The starting design was a 124-residue nanobody directed at a Pseudomonas nitrite reductase/ring-hydroxylating ferredoxin subunit. Every structure and binding outcome described here was computed, not measured.

Target sequence: MKIFTVGRHSFNRVRAGQVDYFAFDRNGSYALLPSQCPHRGGPLHLGAASACKAKVVCPWHDNAYAVARLAPKGLPVIRTGDTVSFVTREDEALLWNEFLPGVSSAAASRETSS

Starting nanobody: QVQLQESGGGLVQAGGSLRLSCTTSGFTYRTLNESWFRQAPGEEREFVGAIILLLGTTDYADSVKGRFTISRDNAKNTFYLQMNSLKTEDTAVYYCAKLTEEPLPGAIRVNLYWGQGTQVTVSS

Residues are numbered sequentially along each chain, not by an antibody scheme. The binder's CDR3 lay along a target strand, with Ile108, Val110 and Leu112 forming backbone hydrogen bonds to the target's Leu95, Ala93 and Asp91, respectively. Binder Leu99 and Val110 rested against target Phe4, while CDR2 covered the target's Thr5, Val6 and Thr83. Salt bridges joined binder Arg109 to target Glu92 and framework Glu44 to target Arg89. Each candidate was built on the working design, meaning the best so far, and compared with it.

The first candidate combined L32W and L55Y. Leu32 in CDR1 had grazed target Thr5 and Val6, and Leu55 in CDR2 had rested on target Thr83. Its predicted affinity came out far behind that of the starting design. No reliable pose emerged, so although the aromatic rings may have been too bulky, neither could be singled out.

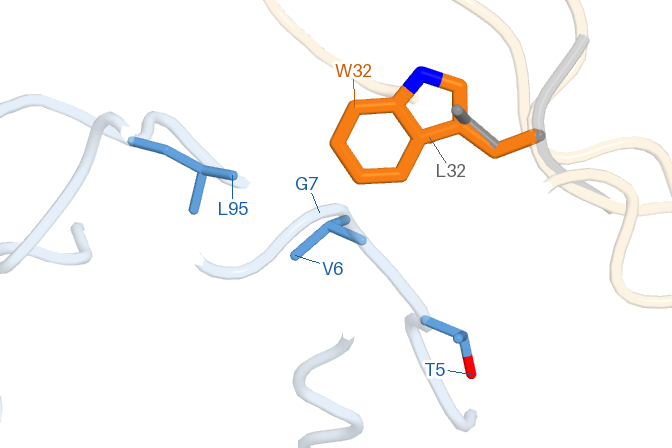
L32W overlaid on the earlier pose, with the old side chain gray, the new one orange, and target Thr5, Val6, Gly7 and Leu95 blue. Throughout, dashed lines are the polar contacts of just the one model drawn; the text goes by what most predictions agree on, which may be fewer bonds.

L112G removed a CDR3 side chain that had lain against target Lys2 and Asp91. It rendered the binder far less potent in the prediction, and the complex could not be placed with confidence. Glycine can still form backbone hydrogen bonds, so the likelier costs were lost packing and a more flexible loop.

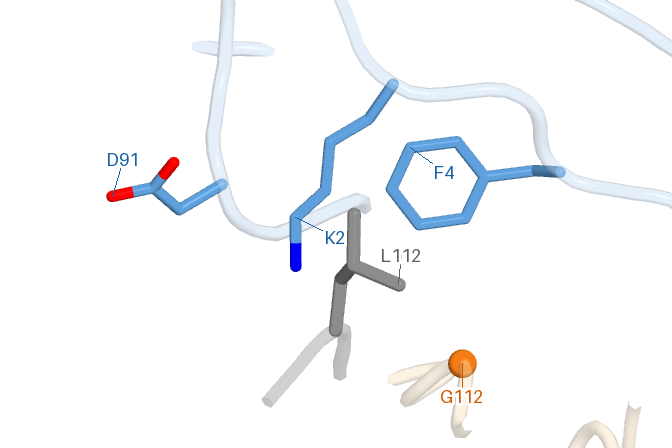
L112G beside target Lys2, Phe4 and Asp91.

I108K and R109V came together, changing the residue bonded to the backbone of target Leu95 and the arginine paired with target Glu92. Bearing both, the binder was predicted to bind far less strongly and had no dependable pose. Valine cannot make a salt bridge, which offered one explanation, but the lysine may also have contributed.

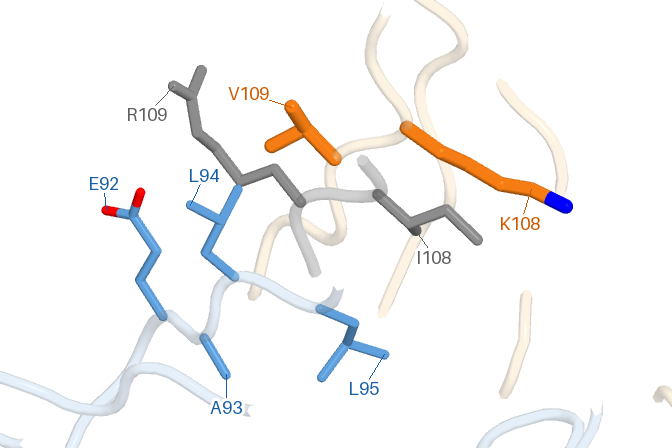
I108K and R109V overlaid on the earlier pose, with target Glu92, Ala93, Leu94 and Leu95.

R109W changed only the arginine that had met target Glu92. Modelled affinity fell far behind that of the working design, and the binding geometry was uncertain. Tryptophan offers ample surface but no charge, suggesting that bulk could not substitute for a flexible, positive side chain opposite the glutamate.

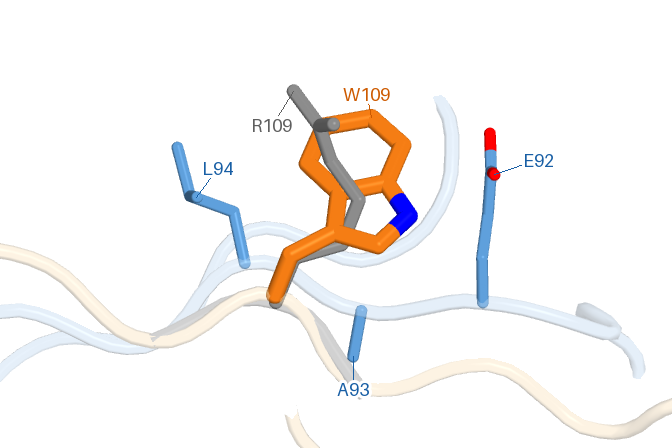
R109W with target Glu92, Ala93 and Leu94.

L55S put a small polar residue where leucine had leaned on target Thr83. It made the binder less potent in the calculation. There was no trustworthy pose to inspect, but serine probably supplied too little nonpolar surface to cover the threonine.

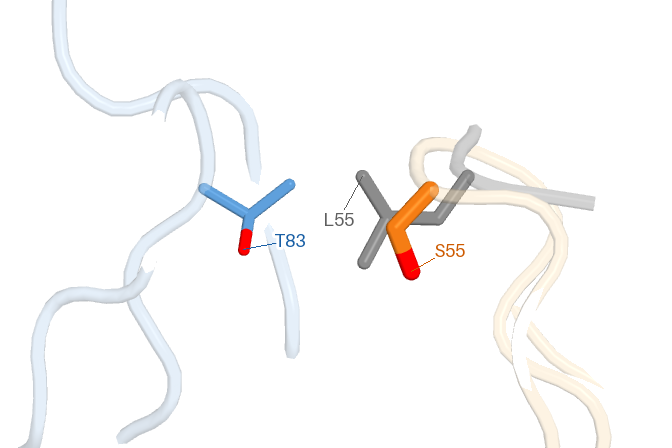
L55S next to target Thr83.

The next candidate paired G106V with N111R in CDR3. Gly106 had brushed target Trp96 and Asn97, and Asn111 had scarcely reached target Asp91 and Glu92. With these replacements, the binder was predicted to bind far more strongly, and it became the working design. Arg111 formed a salt bridge with Glu92, whereas Val106 only skimmed Trp96. Binder Arg109 also gained packing against target Leu94, and binder Val110 against target Val6. The new charge pair was a plausible cause, though valine may have helped by restricting the loop, and neither replacement was tested alone.

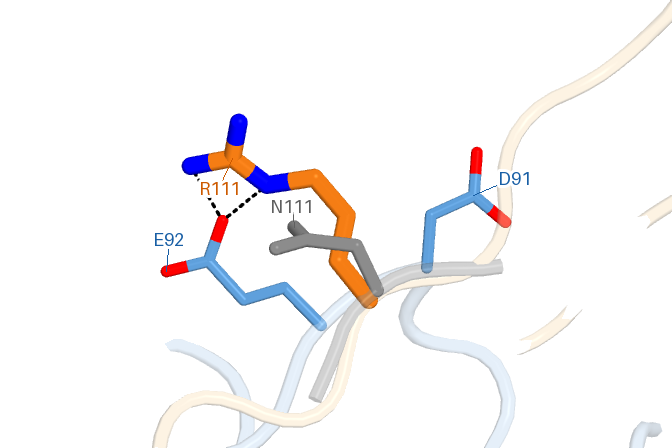
N111R with target Asp91 and Glu92.

With both carried forward, L104Y enlarged a CDR3 residue that had made slight contact with target Leu94. Predicted affinity came out about even, and the replacement was not kept. Tyrosine settled against Leu94, but binder Arg109 and Arg111 both lost their salt bridges to target Glu92. Better packing in one place may have offset the loss in another.

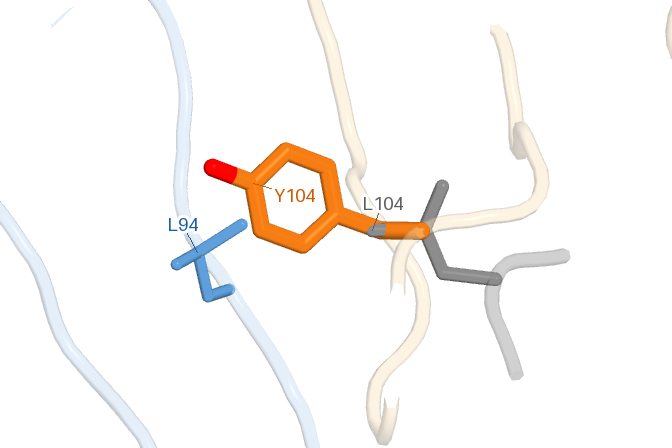
L104Y beside target Leu94.

L104I tried an isomer of the same leucine at the fringe of target Leu94. It left the binder neither clearly more nor less potent in the model, so leucine stayed. Isoleucine made equally little contact, consistent with a peripheral position that tolerated different shapes.

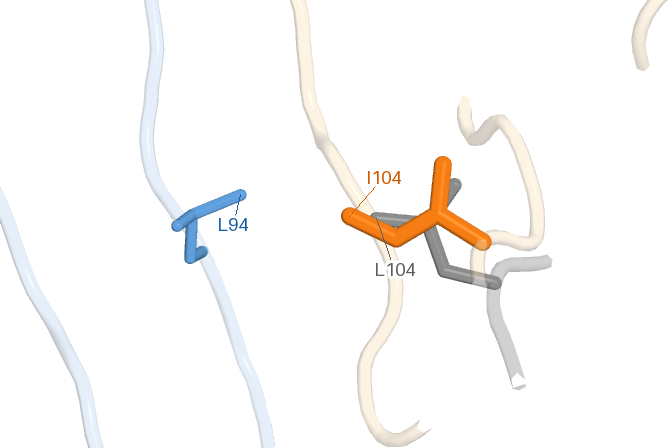
L104I beside target Leu94.

A107D and V110I were tried together. In the working design, Ala107 had lightly touched target Leu95 and Trp96, while Val110 had nestled among target Phe4, Val6 and Leu95. Carrying the pair, the binder was expected to bind less strongly. Ile110 preserved the valine's contacts, and Asp107 lay against Trp96. A carboxylate beside an aromatic ring may lose hydration without gaining a charged partner, although this candidate alone could not assign the cost.

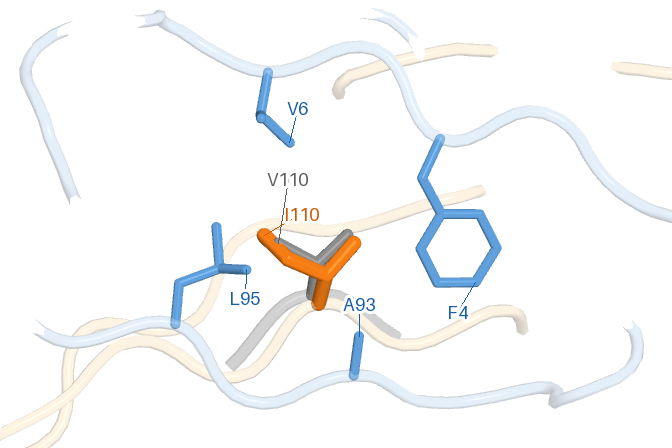
V110I among target Phe4, Val6, Ala93 and Leu95.

R111P replaced the recently added arginine that bridged to target Glu92. Computed affinity came out far behind. Proline made no lasting target contact, the pose shifted, and binder Leu55 lost its packing against target Thr83. Besides removing the charge, proline probably distorted the backbone between binder Val110 and Leu112, both of which had been hydrogen-bonded to the target.

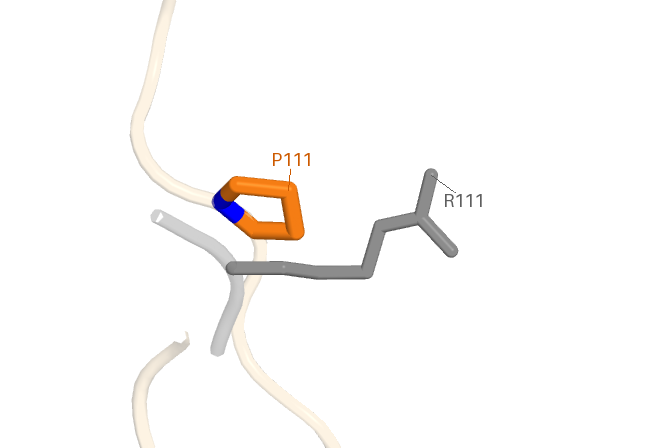
R111P with the old binder overlaid on the new pose and no target residue near enough to draw.

L55Y was then tested alone, at a leucine that now contacted both Thr5 and Thr83 of the target. It rendered the binder far less potent by prediction. Tyrosine packed against target Asp82 and Thr83 and hydrogen-bonded to the Asp82 backbone, but neighbouring binder Leu54 lost its contact with target Val6. The ring seemingly disturbed the fit of CDR2 by more than a new hydrogen bond could repay.

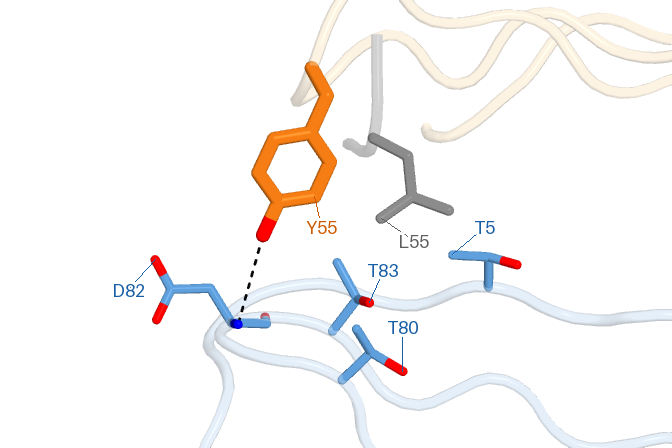
L55Y with target Thr5, Thr80, Asp82 and Thr83.

L99D introduced a charge where a CDR3 leucine had rested on target Phe4. Bearing it, the binder was predicted to bind far less strongly. Aspartate still touched Phe4, while binder Val110 exchanged packing against target Val6 for target Ala93. Burying a carboxylate against a nonpolar ring was the likely penalty, since a contact can persist even when its chemistry is unfavorable.

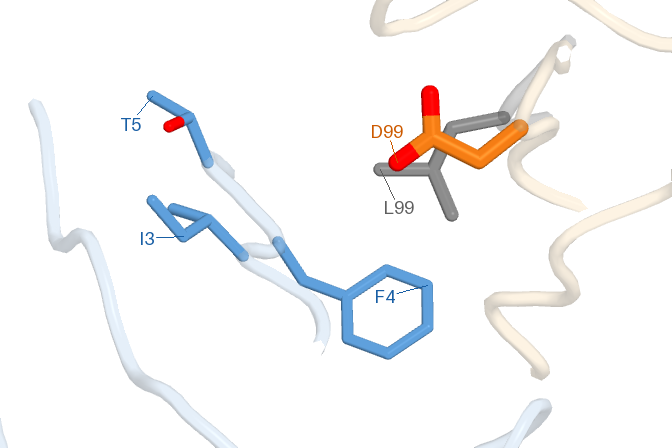
L99D with target Ile3, Phe4 and Thr5.

V110I returned by itself, lengthening the valine held among target Phe4, Val6 and Leu95. Its modelled affinity was about level with that of the working design, which kept valine. The local contacts survived, and binder Glu101 and Ile108 picked up a hydrogen bond and packing, respectively, with target His9, to no clear benefit. This tolerance pointed to A107D as the likely liability in the earlier pair.

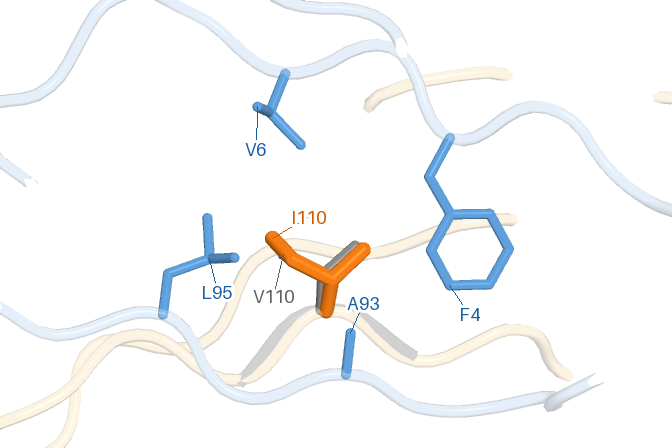
V110I with target Phe4, Val6, Ala93 and Leu95.

V110R and R111H changed that same enclosed valine and the adjacent arginine paired with target Glu92. Together they made the binder far less potent in the prediction, leaving no credible pose. Arginine would have brought a long, charged chain into a nonpolar site, and the shorter, mostly neutral histidine would have been a poorer partner for glutamate. Either or both could have been responsible.

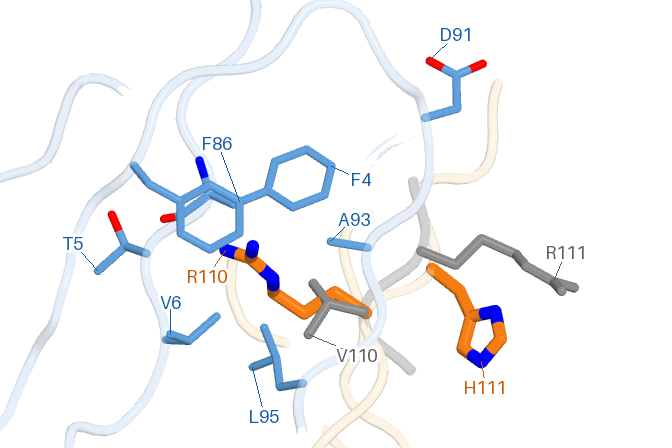
V110R and R111H overlaid on the earlier pose, with target Phe4, Thr5, Val6, Phe86, Asp91, Ala93 and Leu95.

L32Q and A107V altered residues with only glancing contacts, Leu32 to target Thr5 and Val6, and Ala107 to target Leu95 and Trp96. With both, the binder was computed to bind less strongly. Gln32 remained marginal, now also brushing target Gly7, and Val107 pressed against Trp96. These contacts did not explain the decline.

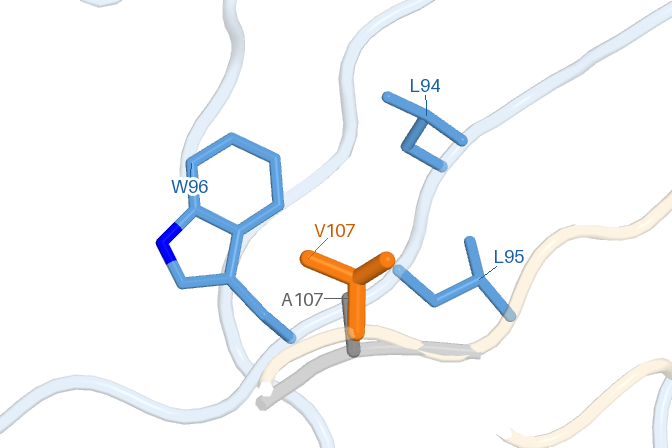
A107V with target Leu94, Leu95 and Trp96.

A107M was combined with L112N, replacing the alanine near target Leu95 and Trp96 and the leucine lying against target Lys2 and Asp91. Predicted affinity fell far behind. Met107 packed against target Leu94 and Trp96, while Asn112 kept the backbone bond to Asp91 and added a hydrogen bond to the backbone of target Ile3. However, the leucine's packing vanished, binder Ile52 lost its contact with target Thr5, and binder Leu54 and Val110 lost theirs with target Val6. As with L112G, losing the leucine may have loosened the interface, though methionine could have shared the blame.

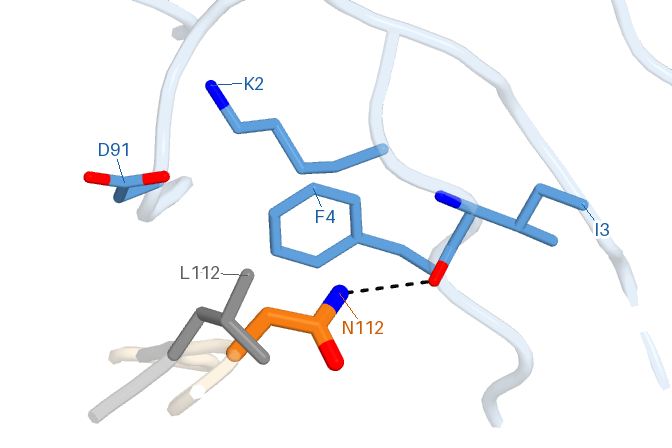
L112N with target Lys2, Ile3, Phe4 and Asp91.

I52Y placed a ring at the CDR2 position that had rested on target Thr5. It left predicted potency essentially unchanged and was not adopted. Tyrosine lay against target Ile3 instead, binder Leu55 reached target Thr80, and binder Glu101 and Ile108 engaged target His9. The new arrangement was apparently worth about as much as the old.

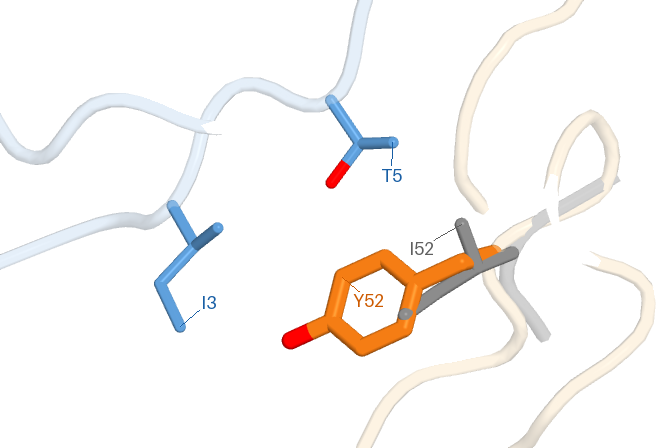
I52Y with target Ile3 and Thr5.

L99F and V110M enlarged residues that had both contacted target Phe4, with the valine also meeting target Val6 and Leu95. Bearing these replacements, the binder was expected to bind far less strongly, and its pose could not be resolved reliably. Both side chains remained hydrophobic, so crowding was a reasonable guess, though their effects could not be separated.

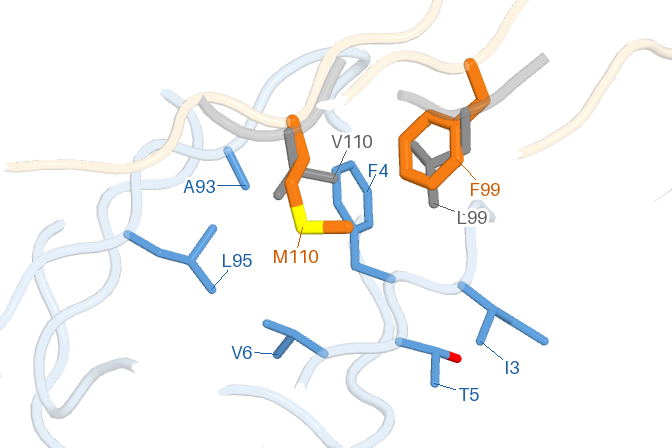
L99F and V110M with target Ile3, Phe4, Thr5, Val6, Ala93 and Leu95.

N33H changed a CDR1 asparagine that had only grazed target Ile3. Its predicted affinity came out ahead, and it became the working design. Histidine packed against target Phe4 and Thr5 and hydrogen-bonded to the Thr5 backbone. Its ring probably suited this strand by supplying both a flat packing surface and a polar nitrogen without displacing existing contacts.

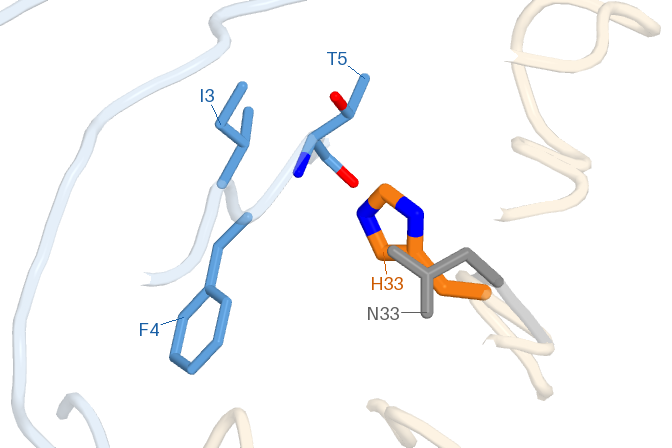
N33H with target Ile3, Phe4 and Thr5.

The best design overall thus carried N33H, G106V and N111R. It was predicted to bind far better than the starting nanobody, although confidence in its modelled interface was only moderate.

Final nanobody: QVQLQESGGGLVQAGGSLRLSCTTSGFTYRTLHESWFRQAPGEEREFVGAIILLLGTTDYADSVKGRFTISRDNAKNTFYLQMNSLKTEDTAVYYCAKLTEEPLPVAIRVRLYWGQGTQVTVSS

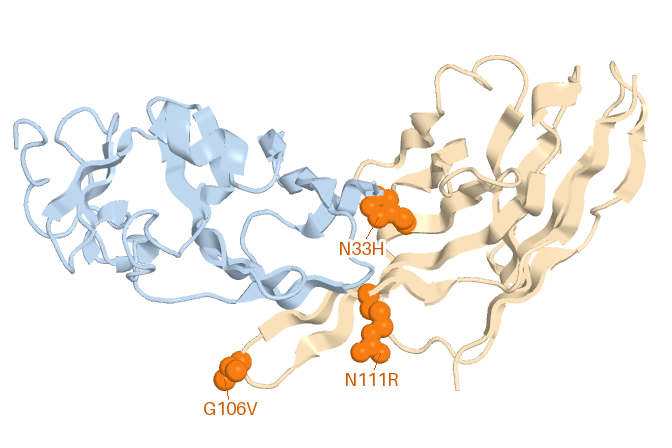
The whole final complex, with the target pale blue, the binder pale orange, and side chains that differ from the start as orange spheres.

The predictions favored a binder whose CDR3 backbone, at positions 108, 110 and 112, paired with the target's Leu95, Ala93 and Asp91. Around target Phe4 they favored moderately sized aliphatic side chains: leucine at binder positions 99 and 112, and valine or isoleucine at 110. Arginines at 109 and 111 suited target Glu92, histidine at 33 suited target Phe4 and Thr5, and leucine at 55 fitted target Thr83 better than serine or tyrosine. Binder Leu54 and framework Phe37, Glu44 and Trp114 also supported the interface but were never varied, while positions 52 and 104 accepted the alternatives tried without gain.

The predictions argued against putting charge into the nonpolar patch around target Phe4, enlarging binder positions 99 and 110 together, stripping away the leucine at 112, giving up either arginine, or placing proline in the paired stretch. Larger residues at 107 appeared only in candidates with weaker predicted binding, though always alongside another replacement. Extra contacts were not enough in themselves: the favored designs added complementary chemistry where the binder had scarcely reached the target and kept the backbone pairing and hydrophobic core intact.